# A nanobody against a Bacillaceae LysR family regulator

An arginine, long and positively charged, stood out from the helical site addressed on this LysR family transcriptional regulator from Bacillaceae. Around it lay a glutamate, a glutamine, lysines and several nonpolar side chains. The structures and binding effects described here are model predictions, and experiments might show something different.

Target sequence, possibly a single domain: MNYERLKTFIAVAEKNSFSEAAKILYVTQPTITSQIKSLEEELNTKLFERTTKKVEMTQSAKILLKYAREIVQMNDSARKEITDMESTTYGDLGMGCSLTIGEYILP

Starting nanobody: QVQLQESGGGLVQAGGSLKLSCTASGLTYRISYMGWFRQIARKKREFVASISWIVGGTNYLDSVKGRFIISRDDAKNTLYLQMNSLKPEDTAVYYCAAMLPFDNPEEEESYDYWGQGTQVTVSS

Predicted structure:
């Protein structure tokens, strides 16, 4: 499952709104709709049902939400650990070289 | 377990600003949401603001919208509440809260861990 699609799914699920998810993620609502449809096609199930008044999660979406949060959090944690390691390692090798430190967030 | 420590409360004049901080420690990587609640006198704790620890979406009590800004610093595991244009009605004990399993981010009962509270007093 694509990381960007999972983040989009979480944003829609937390707000029950495609337009609010678009605001949170700084993208257009058609982008949100397309990413959700791609995820539904991948999983061969509907994740949201739209009525004239609201967006509701399906049972499949409720299952996905708990796993999607875990997957996104693990992805972010892995990236942060790698970034922190490279900043520490590069800083050690570049004693007196402040230019490289300016390009990275130090731990 | 998660431990939460608030700071930044105090006395401020109406129209002034104050910034609250809440540092989280312990098993923090499972936090789904963090929020601020306040308690005025002996009333039930009232929702103030919350932020998704995953996607960054925010929620605000209507009466503080546009005056209060919730934010976070992931590197420090710290939640903030910038309170601007303070009114005497904002006087309360402010509590930081953390939610592990996702539930309703505006409901007190959805939050699993709480700080000790910090007093904010807004004088006329």
């Amino acid at each position: 499952m694509n990381y960007e699609r999972l983040k989009t799914f979480i944003a829609v699920a937390e707000k029950n709104s495609f337009s609010e998810a678009a605001k949170i993620l700084y993208v257009t609502q058609p982008t949100i709709t397309s990413q959700i449809k791609s995820l539904e096609e991948e999983l061969n199930t509907k994740l949201f049902e739209r009525t004239t008044k609201k967006v509701e999660m399906t049972q499949s979406a409720k299952i996905l939400l708990k796993y999607a949060r875990e997957i996104v959090q693990m992805n972010d944690s892995a990236r942060k650990e790698i970034t922190d390691m490279e900043s520490t390692t590069y800083g050690d090798l570049g004693m007196g070289c402040s230019l490289t430190i300016g390009e990275y967030i130090l731990p | 377990q998660v431990q939460l420590q608030e700071s930044g409360g105090g006395l401020v004049q109406a129209g002034g600003s104050l910034k609250l901080s809440c540092t989280a420690s312990g098993l923090t990587y499972r936090i789904s949401y963090m929020g601020w609640f306040r308690q005025i006198a002996r009333k039930k704790r009232e929702f103030v603001a919350s932020i998704s620890w995953i996607v960054g979406g925010t929620n605000y009590l209507d009466s503080v919208k546009g005056r209060f800004i919730i934010s976070r610093d992931d590197a420090k595991n710290t939640l903030y509440l910038q309170m601007n244009s303070l009114k005497p009605e904002d006087t309360a004990v402010y509590y930081c809260a953390a939610m592990l399993p996702f539930d309703n981010p505006e409901e007190e009962e959805s939050y699993d861990y709480w700080g000790q509270g910090t007093q904010v007093t807004v004088s006329s």

Numbering runs sequentially along each chain, not by an antibody scheme. The binder positions discussed are 29–33 in CDR1, 52–59 in CDR2 and 102–107 in CDR3; all other numbered residues belong to the target. Each variant was built on and compared with the current lead, initially the starting nanobody.

## CDR1 and CDR2 along the helices

Y29L+Y33W replaced two CDR1 tyrosines. Y29 had hydrogen-bonded through its backbone to target Q73, while Y33 lay against target E14 and hydrogen-bonded to it. Under these substitutions, the predicted interface became weaker. No reliable pose emerged, though tryptophan may have been too bulky beside E14.

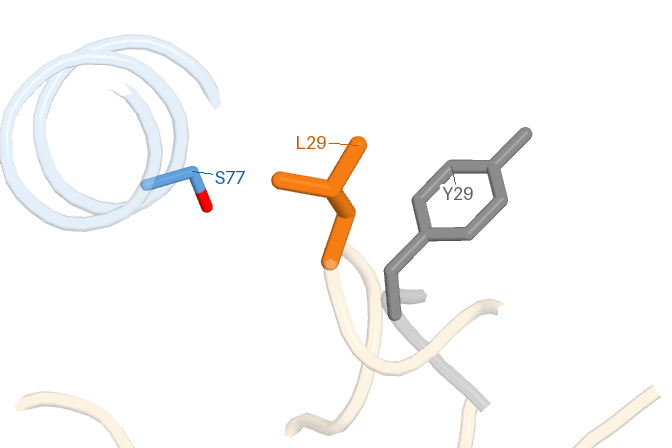
Y29L near target S77, with the old side chain gray, the new one orange and target residues blue, as in all close-ups. Dashes in these pictures mark polar contacts in a single prediction; the text counts only contacts that most of the models share.

V55R+N59T changed a CDR2 valine resting on target I10 and A11 and an asparagine hydrogen-bonded to K15. Once the pair was introduced, the modelled interaction weakened. The binder could not be placed with confidence. A long, charged arginine plausibly suited that nonpolar patch poorly.

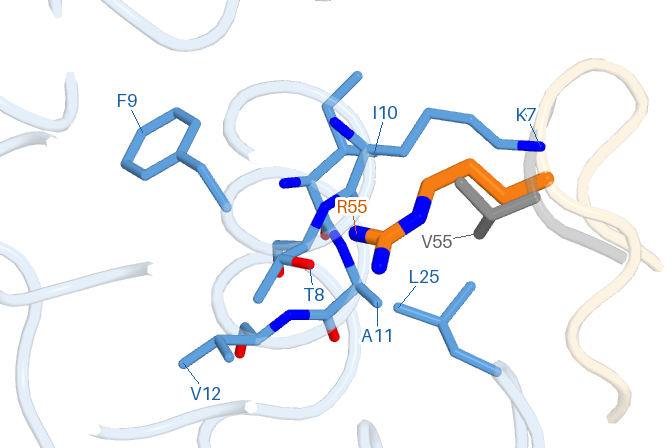
V55R laid onto the earlier design's pose, near target K7, I10 and A11.

S52G+T58L altered a serine hydrogen-bonded to target E14 and a threonine whose backbone bonded to K15. Carrying both, the nanobody was predicted to be a weaker binder than the current lead. Its pose was uncertain, but glycine lacks the hydroxyl that could have served E14.

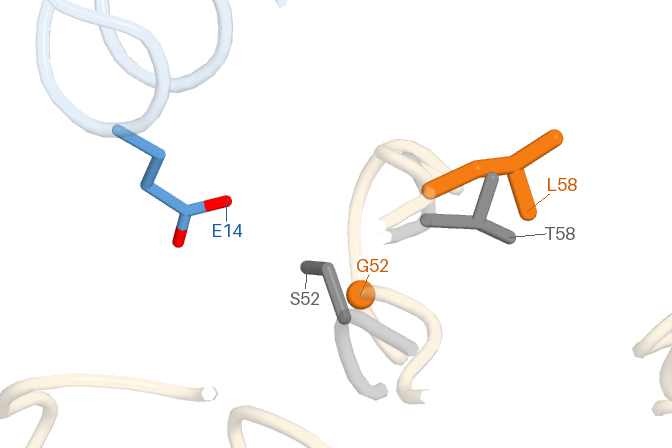
T58L and S52G with target E14.

Y29E+I54L changed the tyrosine with a backbone bond to Q73 and an isoleucine nestled against target R69, V72 and Q73. The predicted interface became neither stronger nor weaker. E29 only grazed Q73 and S77, and L54 retained R69 and Q73 but not V72. Both positions seemed to allow some variation.

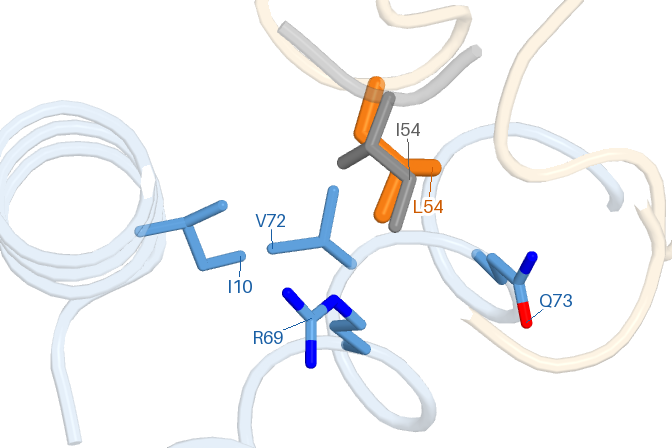
I54L among target I10, R69, V72 and Q73.

S32M+Y33I replaced a serine at the fringe of target R69 and the tyrosine bonded to E14. With these in place, the computed interaction weakened, and no dependable pose was found. Methionine may have crowded the site, or isoleucine may have been a poor stand-in for a flat ring.

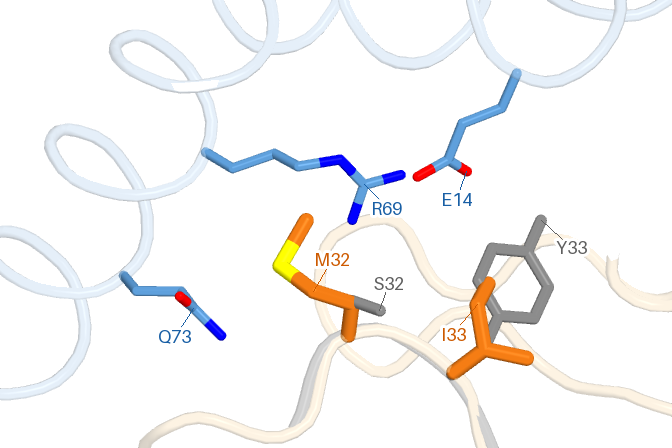
S32M and Y33I laid onto the earlier design's pose, with target E14, R69 and Q73.

I31M+G57E changed an isoleucine whose backbone bonded to target Q73 and a glycine that brushed I24. This variant was expected to bind more weakly than the current lead. Its placement was unresolved, although losing a flexible glycine could have strained CDR2.

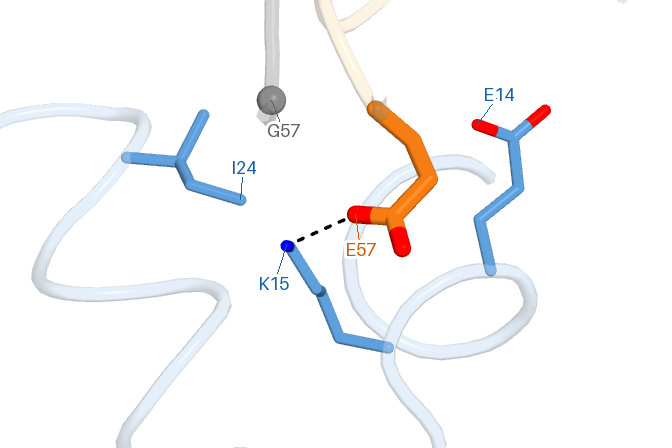
G57E near target E14, K15 and I24.

## The side chains around E14

Y33F+F102L removed the hydroxyl from the tyrosine bonded to E14 and shortened a CDR3 phenylalanine lying against target E14, L65 and R69. Under this pair, the predicted interface became weaker. Without a trustworthy pose, the cost could not be assigned to either substitution.

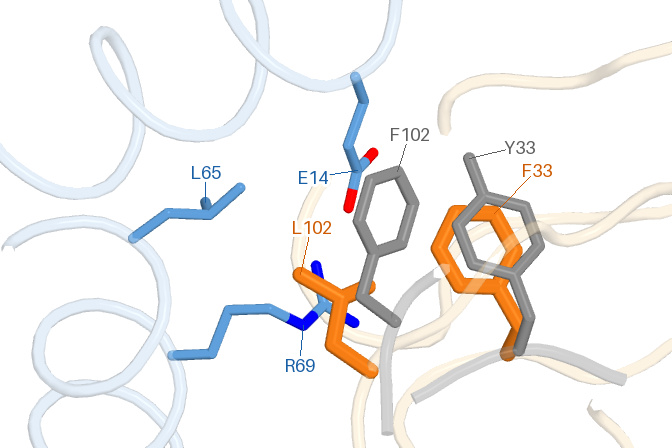
F102L and Y33F with target E14, L65 and R69.

N59W+F102Y replaced the asparagine bonded to K15 and the same phenylalanine. Once they were introduced, the modelled interaction strengthened greatly, and this variant became the current lead. W59 lay across E14 and K15, Y102 kept only R69, and binder Y33 gained a hydrogen bond to R69. The broad indole probably covered the aliphatic stretches of E14 and K15 well, although its contribution was not isolated.

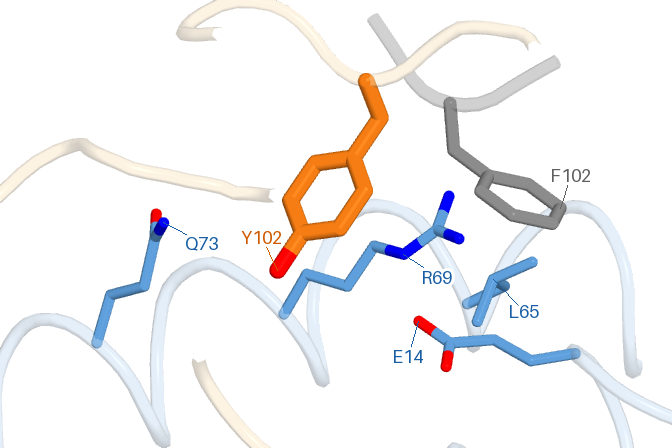
F102Y with target E14, L65, R69 and Q73.

## The loop edges near I24 and Q73

S32N+G56L+G57S changed a serine now skimming target Q73 and two glycines lightly touching I24. Carrying all three, the nanobody was predicted to be a much weaker binder, with no credible pose. The CDR2 turn may have needed backbone angles that glycine adopts most easily.

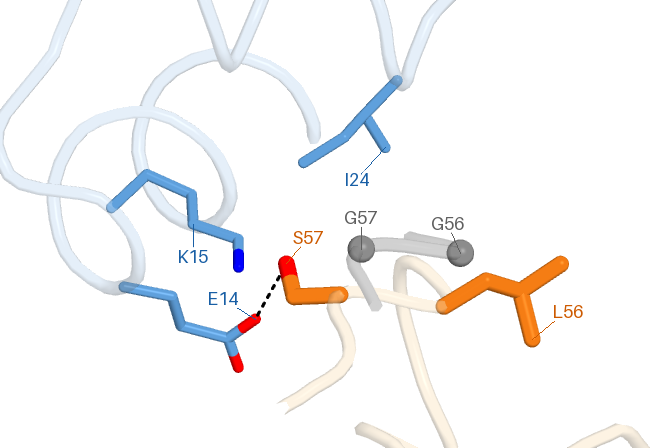
G57S and G56L near target E14, K15 and I24.

Y29Q+R30Y replaced a tyrosine now resting on target S77 and an arginine marginally in contact with Q73. The predicted interface remained about as strong. Q29 stayed against S77 and added a backbone hydrogen bond to it, Y30 still only grazed Q73, and binder I31 lost its backbone bond to Q73. Gain and loss may have cancelled.

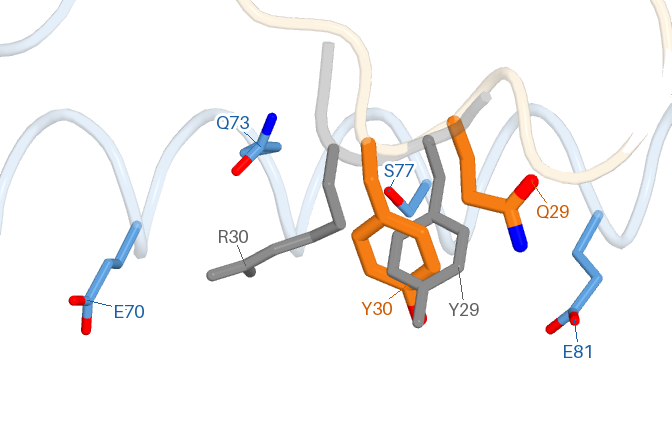
Y29Q and R30Y with target E70, Q73, S77 and E81.

I54V+T58E shortened the isoleucine against target V72 and Q73 and put a charge on the residue whose backbone bonded to K15. The computed interaction weakened sharply. Both new residues kept their predecessors' contacts, so these did not explain the drop. Repulsion between binder E58 and target E14 was one possibility.

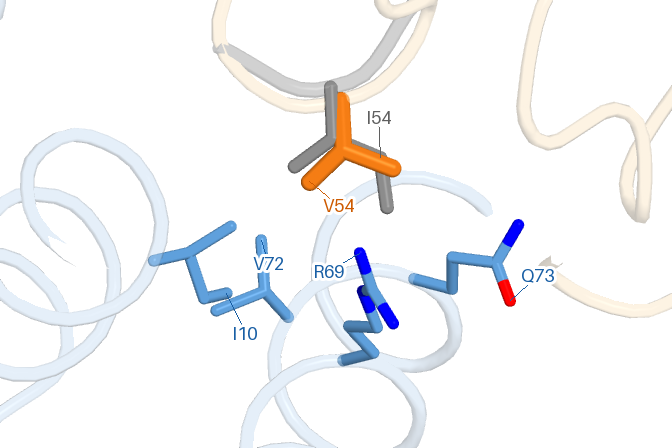
I54V among target I10, R69, V72 and Q73.

## The face of R69 and Q73

I31V+Y102D changed the isoleucine with a backbone bond to Q73 and the tyrosine leaning on R69. This variant was predicted to be a stronger binder and became the current lead. The pose shifted: V31 kept its bond, binder Y29 no longer rested on S77, and D102 only brushed R69. Its neighbour D103, however, formed a salt bridge with R69. A smaller, acidic residue at 102 may have let CDR3 present that carboxylate to the arginine.

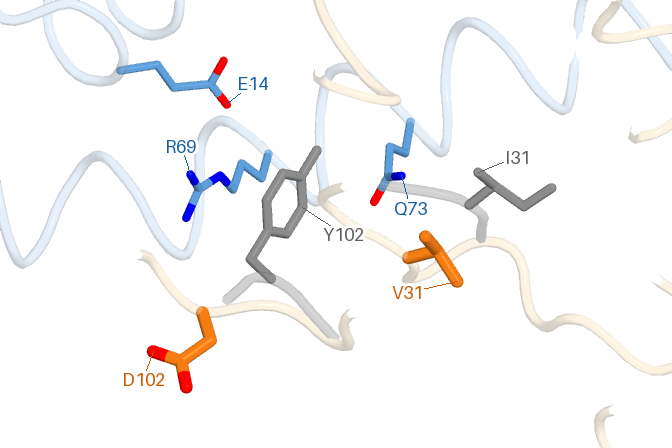
Y102D and I31V with target E14, R69 and Q73.

R30E+S32R replaced an arginine now against target E70 and the serine at the edge of R69. Under these substitutions, the predicted interface became much weaker. In a shifted pose, E30 only skimmed Q73, while R32 hydrogen-bonded to Q73 but pressed against R69. Binder Y29 gained contact with Q73 and M74. Like charges, R32 beside R69 and possibly E30 near E70, probably outweighed the additions.

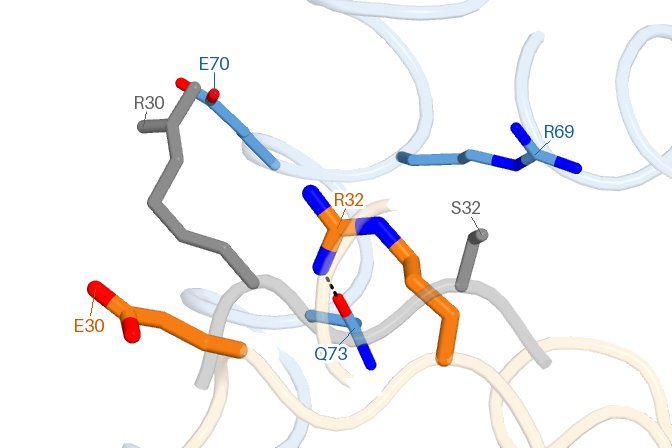
S32R and R30E with target R69, E70 and Q73.

Y29D+R30L changed the tyrosine bonded through its backbone to Q73 and the arginine against E70. Once both were introduced, the modelled interaction weakened greatly, leaving no reliable pose. Removing a positive charge and adding a negative one near acidic E70 may have contributed.

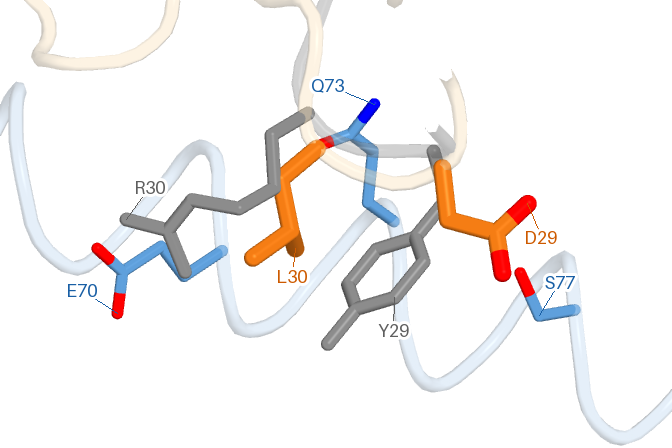
Y29D and R30L with target E70, Q73 and S77.

V31L+Y33F+I54V altered the valine with a backbone bond to Q73, the tyrosine hydrogen-bonded to E14 and R69, and the isoleucine against R69, V72 and Q73. Carrying these, the nanobody was predicted to be a stronger binder, and it became the current lead. L31 kept the backbone bond, F33 lay against E14 without the hydrogen bonds, and V54 added target I10 to its contacts. A closer nonpolar fit may have made up for the lost hydroxyl. Y33F and I54V had each appeared in a losing pair, so their effects apparently depended on the surrounding residues.

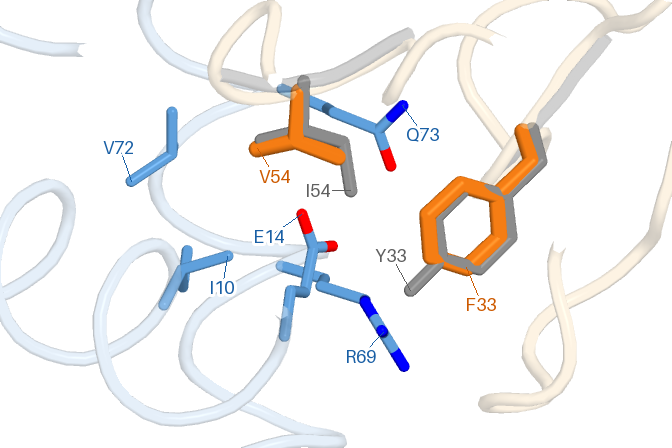
I54V and Y33F with target I10, E14, R69, V72 and Q73.

## CDR3 and the loops beside it

L31I+W59N+D102F restored three starting residues. L31 had bonded to Q73, W59 had covered E14 and K15, and D102 had grazed R69. The predicted interface became far weaker. I31 kept the backbone bond, N59 hydrogen-bonded to K15, and F102 met E14 and R69, but the pose moved and binder D103 lost its salt bridge. The regained contacts seemed a poor trade for that bridge and the indole.

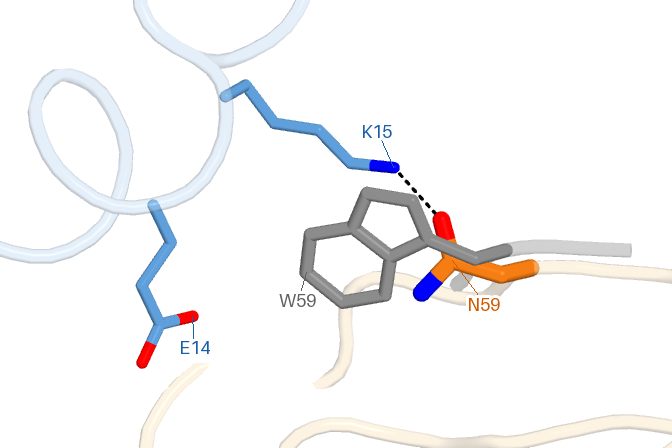
W59N with target E14 and K15.

T58E+D102Y replaced the threonine with a backbone bond to K15 and the aspartate at the fringe of R69. The computed interaction weakened. E58 kept the bond and Y102 settled against L65 and R69, but the pose shifted and the D103 salt bridge disappeared again, a likely part of the cost.

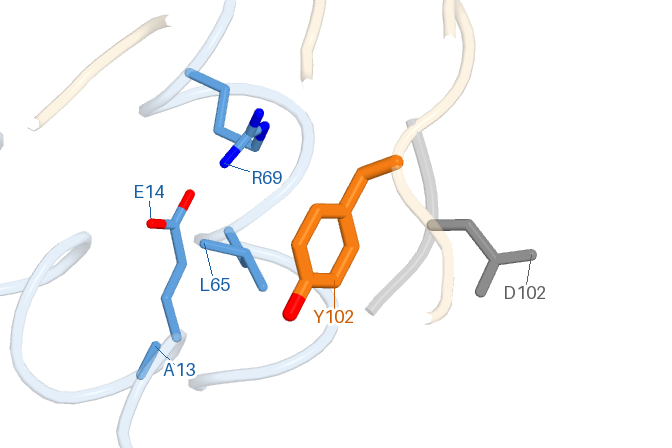
D102Y with target A13, E14, L65 and R69.

S32Q+T58E changed a serine now resting against R69 and the same threonine. This variant was expected to bind much more weakly than the current lead. E58 retained its backbone bond, Q32 lay against R69 and hydrogen-bonded to it and Q73, and binder F33 also reached R69. However, binder V54 lost I10 and R69, and the D103 salt bridge broke. Glutamine may have competed for the arginine, although every variant containing T58E had fared badly.

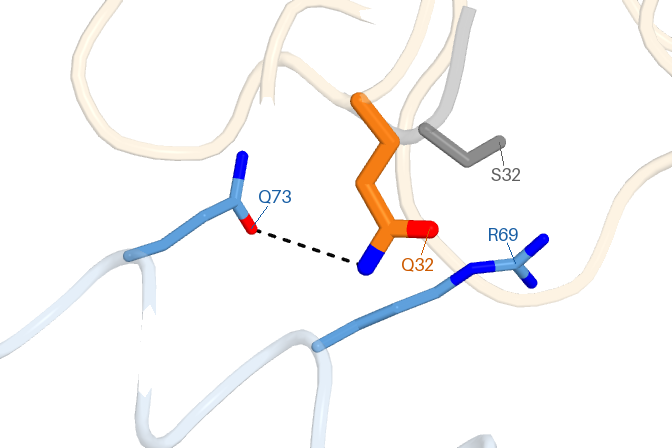
S32Q with target R69 and Q73.

D102Y+E107R replaced the aspartate grazing R69 and a glutamate with no steady target contact. Under this pair, the predicted interface became weaker. R107 made no lasting contact either, while Y102 touched E14, L65 and R69. The pose shifted, binder S32 left R69, and the D103 salt bridge was lost, as it had been whenever a ring returned to position 102.

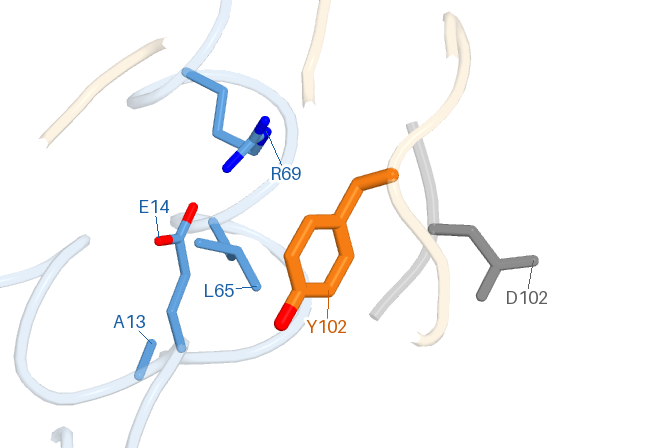
D102Y beside target A13, E14, L65 and R69.

## The interface as a whole

The best design was the V31L+Y33F+I54V variant, which differed from the start by I31L+Y33F+I54V+N59W+F102D. It was predicted to bind far more strongly than the starting nanobody, with moderate confidence in the modelled interface.

Final sequence: QVQLQESGGGLVQAGGSLKLSCTASGLTYRLSFMGWFRQIARKKREFVASISWVVGGTWYLDSVKGRFIISRDDAKNTLYLQMNSLKPEDTAVYYCAAMLPDDNPEEEESYDYWGQGTQVTVSS

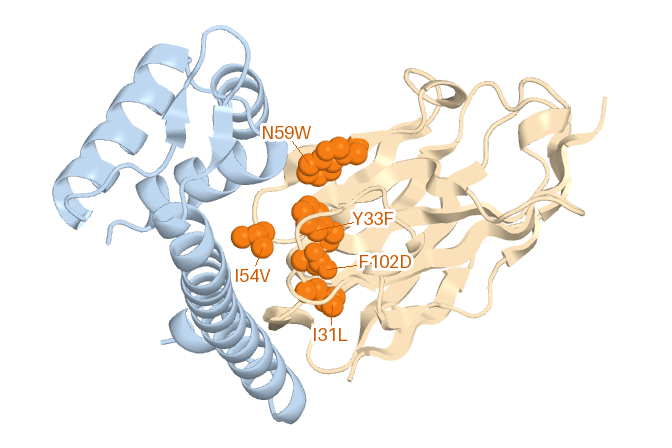
The final complex, with the target pale blue, the binder pale orange and side chains that differ from the start as orange spheres.

The predictions favored a carboxylate at binder 103 paired with target R69, with aspartate at 102 and a small serine at 32 alongside. Target E14 and K15 were best served by tryptophan at 59, an aromatic ring at 33, the S52 hydrogen bond and the backbone of T58. Compact nonpolar residues at 54 and 55 suited the patch around target I10, A11 and V72. Target Q73 took backbone bonds from 29 and 31, where several side chains were tolerated.

Because substitutions always came in combination, the cautions are inferences. The predictions disfavored larger residues at 32, particularly a positive charge beside R69, as well as arginine at 55, glutamate at 58 and replacement of the glycines at 56 and 57. Once the salt bridge between binder D103 and target R69 had formed, they also disfavored a ring at 102, whose extra contacts came with the loss of that bridge.